Scientist: An aspartate at the end of a helix stands out on our target, the BolA protein from Rhodobacterales, because both chains of the starting antibody Fv reach it.

The target is: MRLDAQIRDRLQAAFRPQRLEVINESAQHAGHAGDDGSGESHWRVRISDESFEGQSRIARHRAIHAAIGRDLMDRIHALAIEIG

The starting design is: VH: QVQLQQSDAELVKPGASVKISCKASGYDFENNKMHWAKQKPEQGLEWIGYIFPISGYTKYNEKFKGKATLTADKSSSTAYMQLNSLTSEDSAVYFCKRFDSAHWGQGTTLTVSS VL: DIQMTQSPASLSVSVGETVTITCRASENIGKVLAWYQQKQGKSPQLLVYAASKLEDGVPSRFSGSGSGTQYSLKINSLQSEDFGSYYCQHSLYSPLTFGGGTRLEIK

Folding the sequences together gives this model.
Amino acid sequence: MRLDAQIRDRLQAAFRPQRLEVINESAQHAGHAGDDGSGESHWRVRISDESFEGQSRIARHRAIHAAIGRDLMDRIHALAIEIG
Amino acid sequence: QVQLQQSDAELVKPGASVKISCKASGYDFENNKMHWAKQKPEQGLEWIGYIFPISGYTKYNEKFKGKATLTADKSSSTAYMQLNSLTSEDSAVYFCKRFDSAHWGQGTTLTVSS
Amino acid sequence: DIQMTQSPASLSVSVGETVTITCRASENIGKVLAWYQQKQGKSPQLLVYAASKLEDGVPSRFSGSGSGTQYSLKINSLQSEDFGSYYCQHSLYSPLTFGGGTRLEIK
Repeated sequence: MRLDAQIRDRLQAAFRPQRLEVINESAQHAGHAGDDGSGESHWRVRISDESFEGQSRIARHRAIHAAIGRDLMDRIHALAIEIG
Repeated sequence: QVQLQQSDAELVKPGASVKISCKASGYDFENNKMHWAKQKPEQGLEWIGYIFPISGYTKYNEKFKGKATLTADKSSSTAYMQLNSLTSEDSAVYFCKRFDSAHWGQGTTLTVSS
Repeated sequence: DIQMTQSPASLSVSVGETVTITCRASENIGKVLAWYQQKQGKSPQLLVYAASKLEDGVPSRFSGSGSGTQYSLKINSLQSEDFGSYYCQHSLYSPLTFGGGTRLEIK
């Protein structure tokens, strides 16, 4: 299973969000030092969920990182999260 | 472009603590992992751990749990590593680095002398 | 944990010779491996990433190869500025271990 599907499944299970996009941005770094050769190093998540209302920016990111989990977080070099 | 500027060398006594800084510029600091490594003169490089600055999420090499604490200040784009209960075995050069780039800090030499 | 075994630990060679340095991983790391060069008193500098991709600005006399558990860095026609230490590092999962290093000295 590709990393995008695994990230999506975990975020879906944890939040059941109204909006969820998991975008692989690794190709934008191909041929550069940031490219580890995996093709799965740079990610963008766009997510909307009512549970984030009233949480600090730090708390929202911690919740999302926790839902992704330790094993997948080890494989990610960069992760941008847009909460809408 | 990308720069990682580390704090100056430290000379300390056993039992003390130190906090080494790594000020980043030229990239999206909060959304990129920052890694730390240790280099002793005879033993090469050891990976200490990483931090995601936006969340404070950390992962440590088991050898450094309890020894090293990684933090980050997003507003100043600065990562920190605190080393506790120093012994002569902690004497080394410590580097911050971006794993996904060619960029390393210049290193911070720590000397623990009784 | 993935152990990286690097060999040789040191090597004494002349300018113009060809050098090969190897790293063996204790398990398949899928080419998620980098090579660094370090001059005395300096930070490590990236030479090769993804096992075989050359970092911008690195001379073409450097090349990386390998897959699975076995990886090599080759330096063709060694130059005087190539002396120093060399390290491999995998980045598959934590801990992101380094090889023990290779000190390359002028004969």

What holds them together?

Colleague: The structures are computed, not measured, and so is every effect, which comes from comparing how favorably the predicted interfaces are rated. Binder residues carry HC or LC, for heavy or light chain, numbered sequentially along each; unprefixed residues are the target's. Your aspartate, D74, forms a salt bridge with HC K59 and hydrogen bonds with HC Y50 and LC S94. CDR-H2 lies against the helix bearing H61 and H65, while LC Y49 meets the loop around H32.

Scientist: What does HC S55->Y do? This CDR-H2 serine sits against H61, R62 and H65, hydrogen bonding to H65 and, through backbone, to R62.

Colleague: Predicted binding is greatly reduced. No reliable pose emerges, so I can only suspect that the ring is too bulky so near the helix.

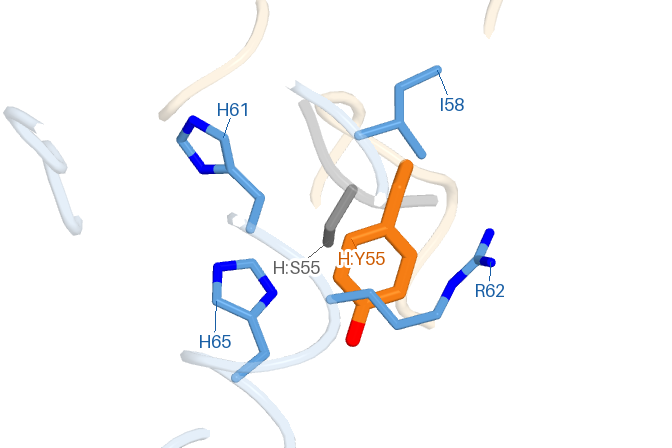
HC S55->Y beside target I58, H61, R62 and H65, with the old side chain gray, the new one orange and target residues blue. Each close-up shows one of several predicted models, with close polar atoms joined by dashes; the discussion ignores those that don't recur across predictions.

Scientist: And LC A50->Y, where the alanine only grazes D36 and G37?

Colleague: That leaves predicted binding essentially unchanged. The tyrosine covers D36, G37 and S38, but HC D100 loses its hydrogen bonds to G34 and H42, perhaps offsetting the gain.

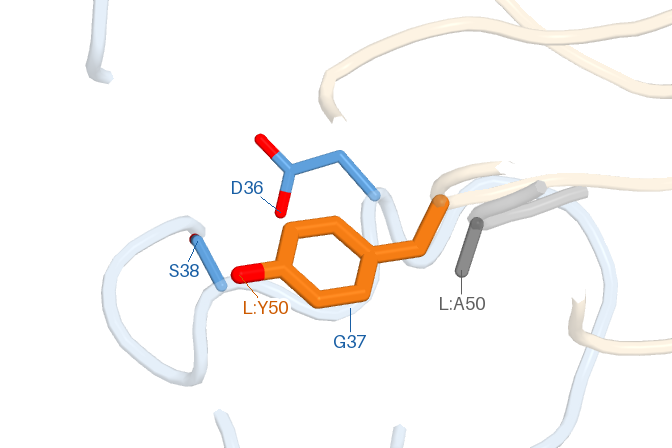
LC A50->Y with target D36, G37 and S38.

Scientist: How about HC S55->N, replacing the serine that bonds to R62 and H65?

Colleague: Predicted binding is sharply reduced, with no trustworthy pose. Being polar is apparently not enough here.

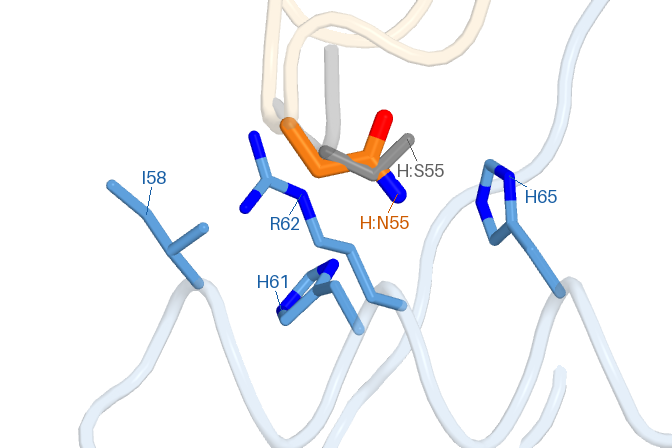
HC S55->N with target I58, H61, R62 and H65.

Scientist: LC S94 in CDR-L3 hydrogen bonds to D74 through side chain and backbone. What happens with LC S94->G?

Colleague: Predicted binding is improved, and this mutant becomes the working design. Glycine hardly touches D74, while HC K59 settles against it and LC V32 reaches S38. Removing the side chain may make room around the aspartate, though the contacts don't clearly explain the gain.

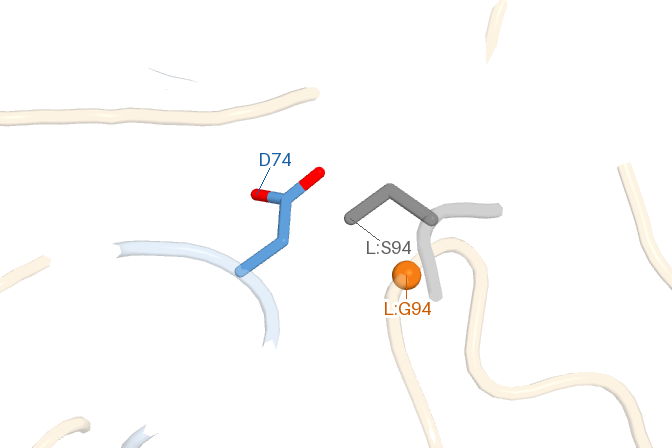
LC S94->G with target D74.

Scientist: What about HC S55->Y in this background, where the serine still meets H61, R62 and H65?

Colleague: Predicted binding is reduced. The tyrosine touches those residues and I58, but the hydrogen bonds disappear and HC F52 loses H65. The ring probably crowds its neighbor.

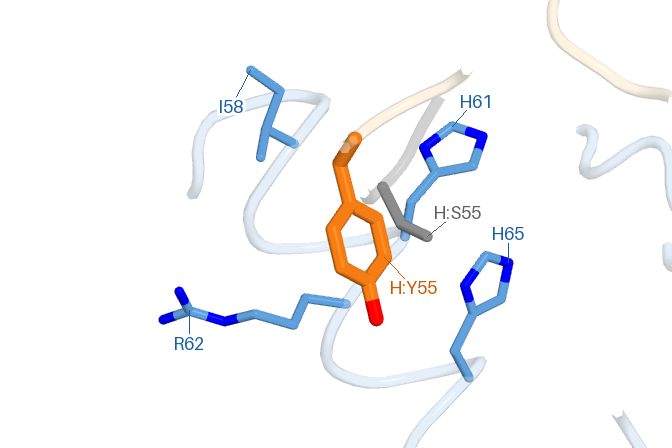
HC S55->Y with target I58, H61, R62 and H65.

Scientist: HC Y57 in CDR-H2 now rests on M73. How does HC Y57->M fare?

Colleague: With improved predicted binding, it takes over as the working design. Methionine reaches H65, R70 and M73. HC T58 gains a backbone hydrogen bond to R70, and LC G94 one to D74. A flexible nonpolar chain likely follows this surface better than a rigid ring.

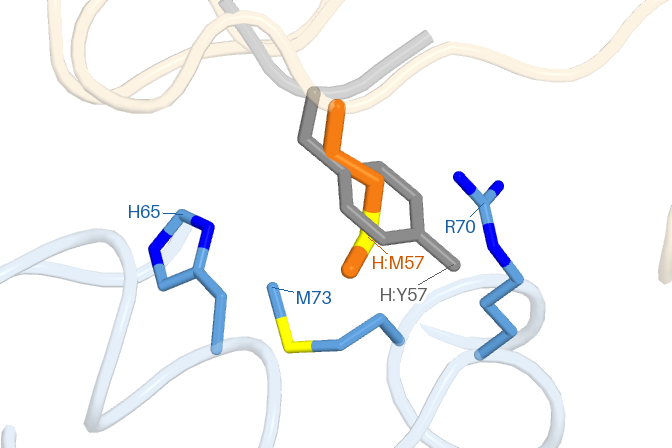
HC Y57->M with target H65, R70 and M73.

Scientist: And HC S55->L, where serine touches and bonds to R62 and H65?

Colleague: The mutation reduces predicted binding. Leucine contacts I58, H61, R62 and H65, but the hydrogen bonds go and HC M57 loses H65. Extra bulk again seems to disturb a neighbor.

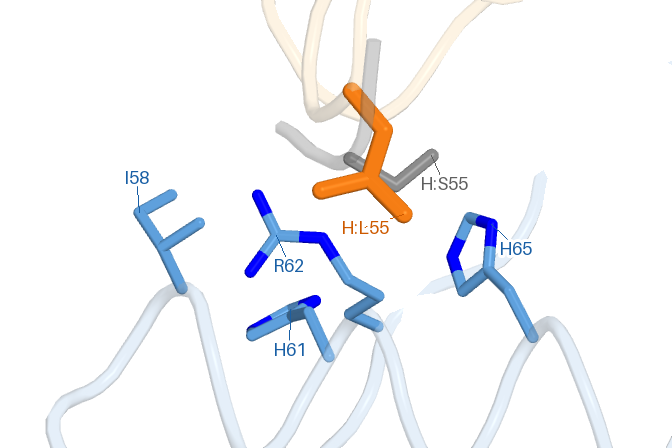
HC S55->L with target I58, H61, R62 and H65.

Scientist: HC K33 in CDR-H1 hydrogen bonds to the backbone of M73, D74, I76 and H77, and leans on the last two. What does HC K33->R do?

Colleague: Predicted binding is reduced. Arginine keeps most contacts but misses the M73 bond, and HC F52 loses A78. Lysine's compact ammonium tip probably fits the clustered backbone oxygens better than a flat guanidinium.

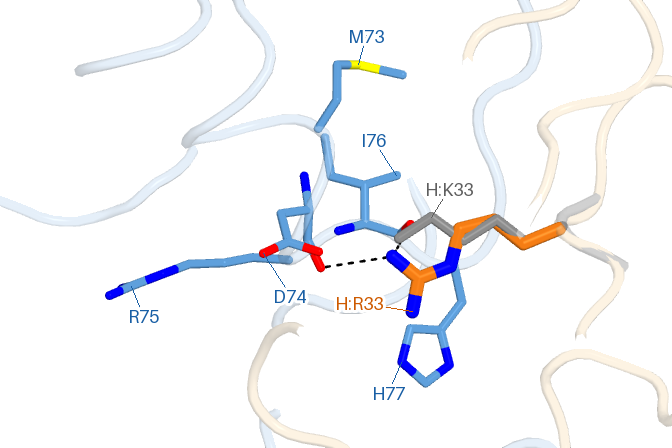
HC K33->R with target M73, D74, R75, I76 and H77.

Scientist: What of HC N32->W? The asparagine just brushes H77 and A78.

Colleague: Here predicted binding is reduced. Tryptophan adds contact with H29, H42 and A78, so the contacts don't explain the loss.

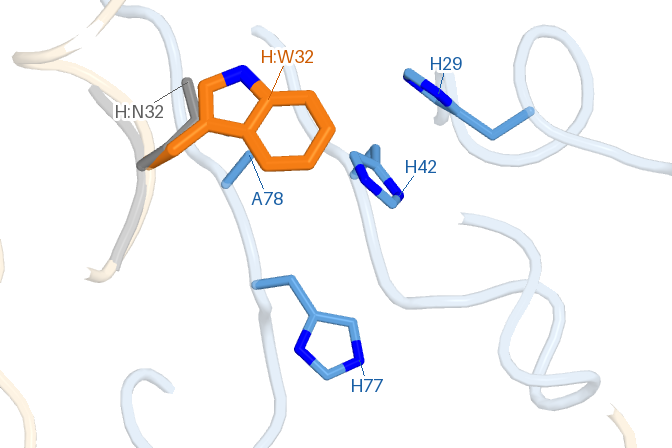
HC N32->W with target H29, H42, H77 and A78.

Scientist: HC F52 in CDR-H2 lies against H65, M73, I76 and A78. How does HC F52->L compare?

Colleague: It gives reduced predicted binding. Leucine keeps only H65, and HC Y50 and HC S55 also lose contact surface. It seems too small for this largely nonpolar patch.

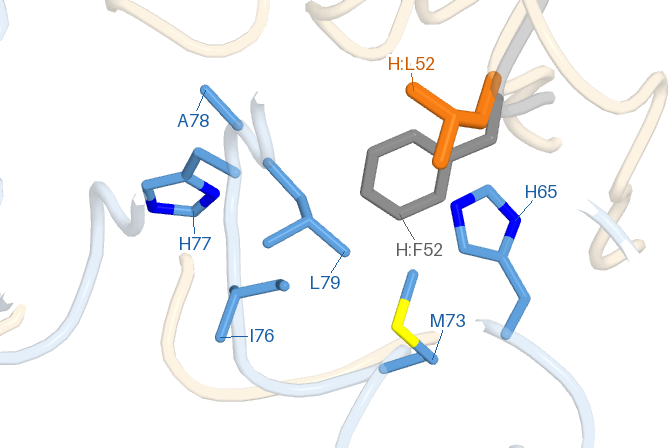
HC F52->L with target H65, M73, I76, H77, A78 and L79.

Scientist: And LC L92->F, where leucine skims D74 and R75?

Colleague: Predicted binding is reduced. The ring hardly reaches R75, LC G94 loses its bond to D74, and HC Y50 lies less closely against that aspartate. The bulk may unsettle the arrangement there.

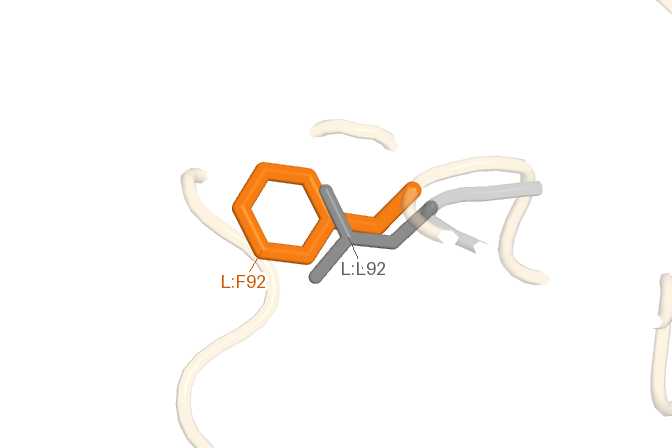
LC L92->F, with no target residue near enough to be drawn.

Scientist: What does HC S55->D do to the serine's hold on R62 and H65?

Colleague: Predicted binding is severely reduced. Aspartate keeps those contacts and hydrogen bonds, and HC K74 loses I58, which hardly explains so large a drop. Partly burying a charge may be costly, even beside an arginine. Every replacement here is larger than serine, suggesting that space matters too.

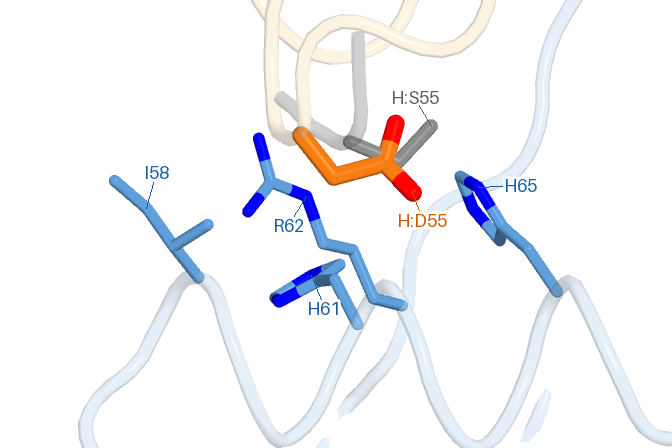
HC S55->D with target I58, H61, R62 and H65.

Scientist: How about HC F52->W, at the ring touching H65, M73, I76 and A78?

Colleague: Predicted binding is improved, making this the working design. Tryptophan retains those contacts and adds H77 and L79, although HC K33 lies less snugly against I76 and H77. Together with the leucine mutant, this suggests that the patch between helix and strand favors a broad aromatic side chain.

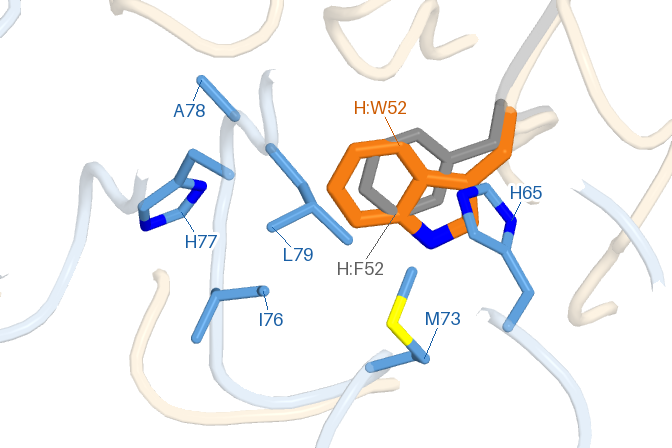
HC F52->W with target H65, M73, I76, H77, A78 and L79.

Scientist: LC S91 makes only glancing contact with D36 and H77. What follows from LC S91->H?

Colleague: Predicted binding stays about the same. Histidine is just as loosely engaged, so it probably has little to add.

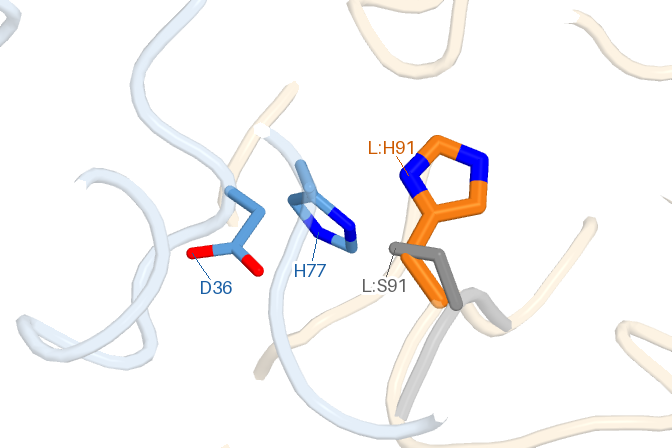
LC S91->H with target D36 and H77.

Scientist: And HC S101->R, at a CDR-H3 serine with no consistent target contact?

Colleague: There is no real change in predicted binding. Arginine reaches A33, and HC D100 regains a hydrogen bond to H42 while HC F99 loses that residue. These shifts may simply cancel.

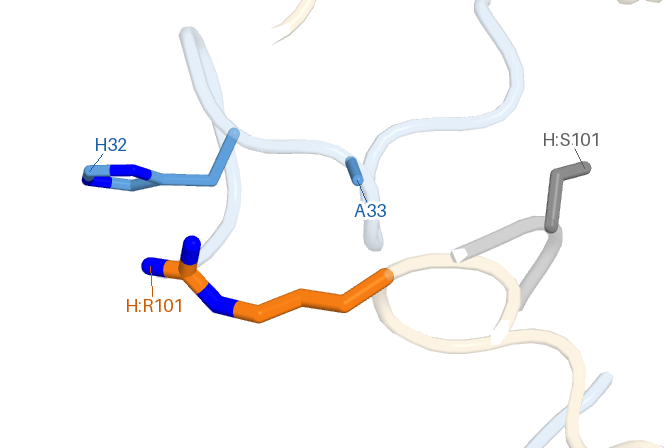
HC S101->R with target H32 and A33, the old binder laid onto the new pose.

Scientist: Framework residue LC Y49 hydrogen bonds to the backbone of G31 and H32 and lies along them, A33 and D35. What about LC Y49->I?

Colleague: That mutant shows reduced predicted binding. Isoleucine touches only D35. Without the ring and hydroxyl, it presumably cannot hold the loop.

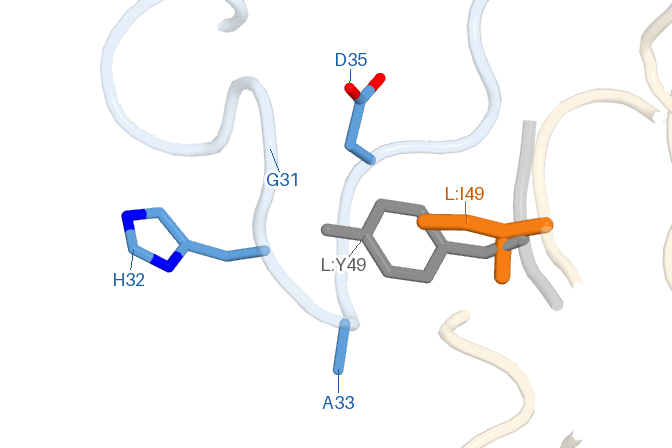
LC Y49->I with target G31, H32, A33 and D35.

Scientist: What happens with HC A102->R, where alanine lightly touches A33?

Colleague: Predicted binding is reduced. Arginine makes fuller contact with A33 but finds no salt bridge. An unpaired charge might be costly, though the contacts leave the cause unclear.

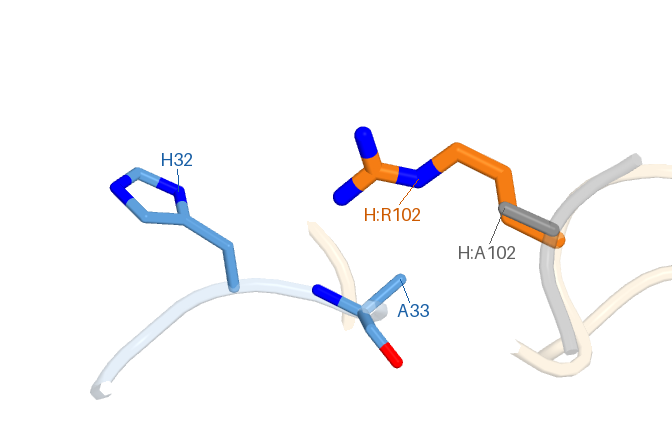
HC A102->R with target H32 and A33.

Scientist: Which design comes out best overall?

Colleague: The one carrying LC S94->G / HC Y57->M / HC F52->W. Its predicted binding is greatly improved over the start, and its interface is modelled with confidence.

Its sequence is: VH: QVQLQQSDAELVKPGASVKISCKASGYDFENNKMHWAKQKPEQGLEWIGYIWPISGMTKYNEKFKGKATLTADKSSSTAYMQLNSLTSEDSAVYFCKRFDSAHWGQGTTLTVSS VL: DIQMTQSPASLSVSVGETVTITCRASENIGKVLAWYQQKQGKSPQLLVYAASKLEDGVPSRFSGSGSGTQYSLKINSLQSEDFGSYYCQHSLYGPLTFGGGTRLEIK

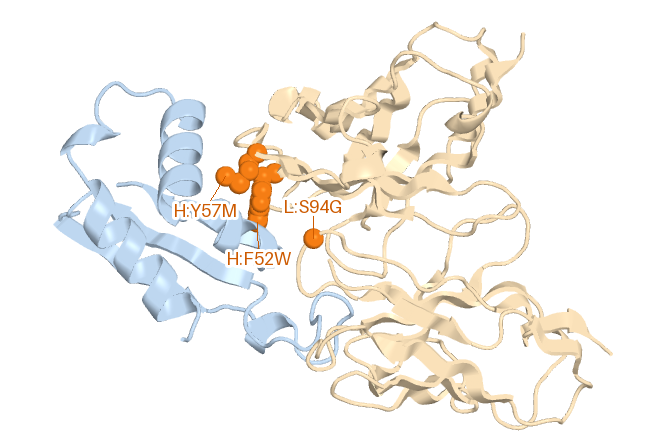
The whole final complex, target pale blue and binder pale orange, with side chains that differ from the start as orange spheres.

Scientist: So what does this target want from a binder?

Colleague: The predictions favor a broad aromatic, HC W52, over H65, M73 and the stretch from I76 to L79, with flexible, nonpolar HC M57 beside it and small, uncharged HC S55 against the helix. They favor HC K33 for the backbone oxygens around D74, glycine at LC 94 beside that aspartate, and LC Y49 for the loop at G31 and H32.

The modelled salt bridges from HC E30 to R57, HC K59 to D74 and LC K53 to D35 persist, as do the hydrogen bonds from HC N31 to L79 and HC Y50 to D74, though no mutation tests those positions.

The predictions argue against enlarging or charging HC S55, shrinking HC W52, removing the LC Y49 ring, placing arginine at HC 33 or HC 102, and adding large rings at HC 32 or LC 92. Extra contact at the rim does not by itself improve predicted binding.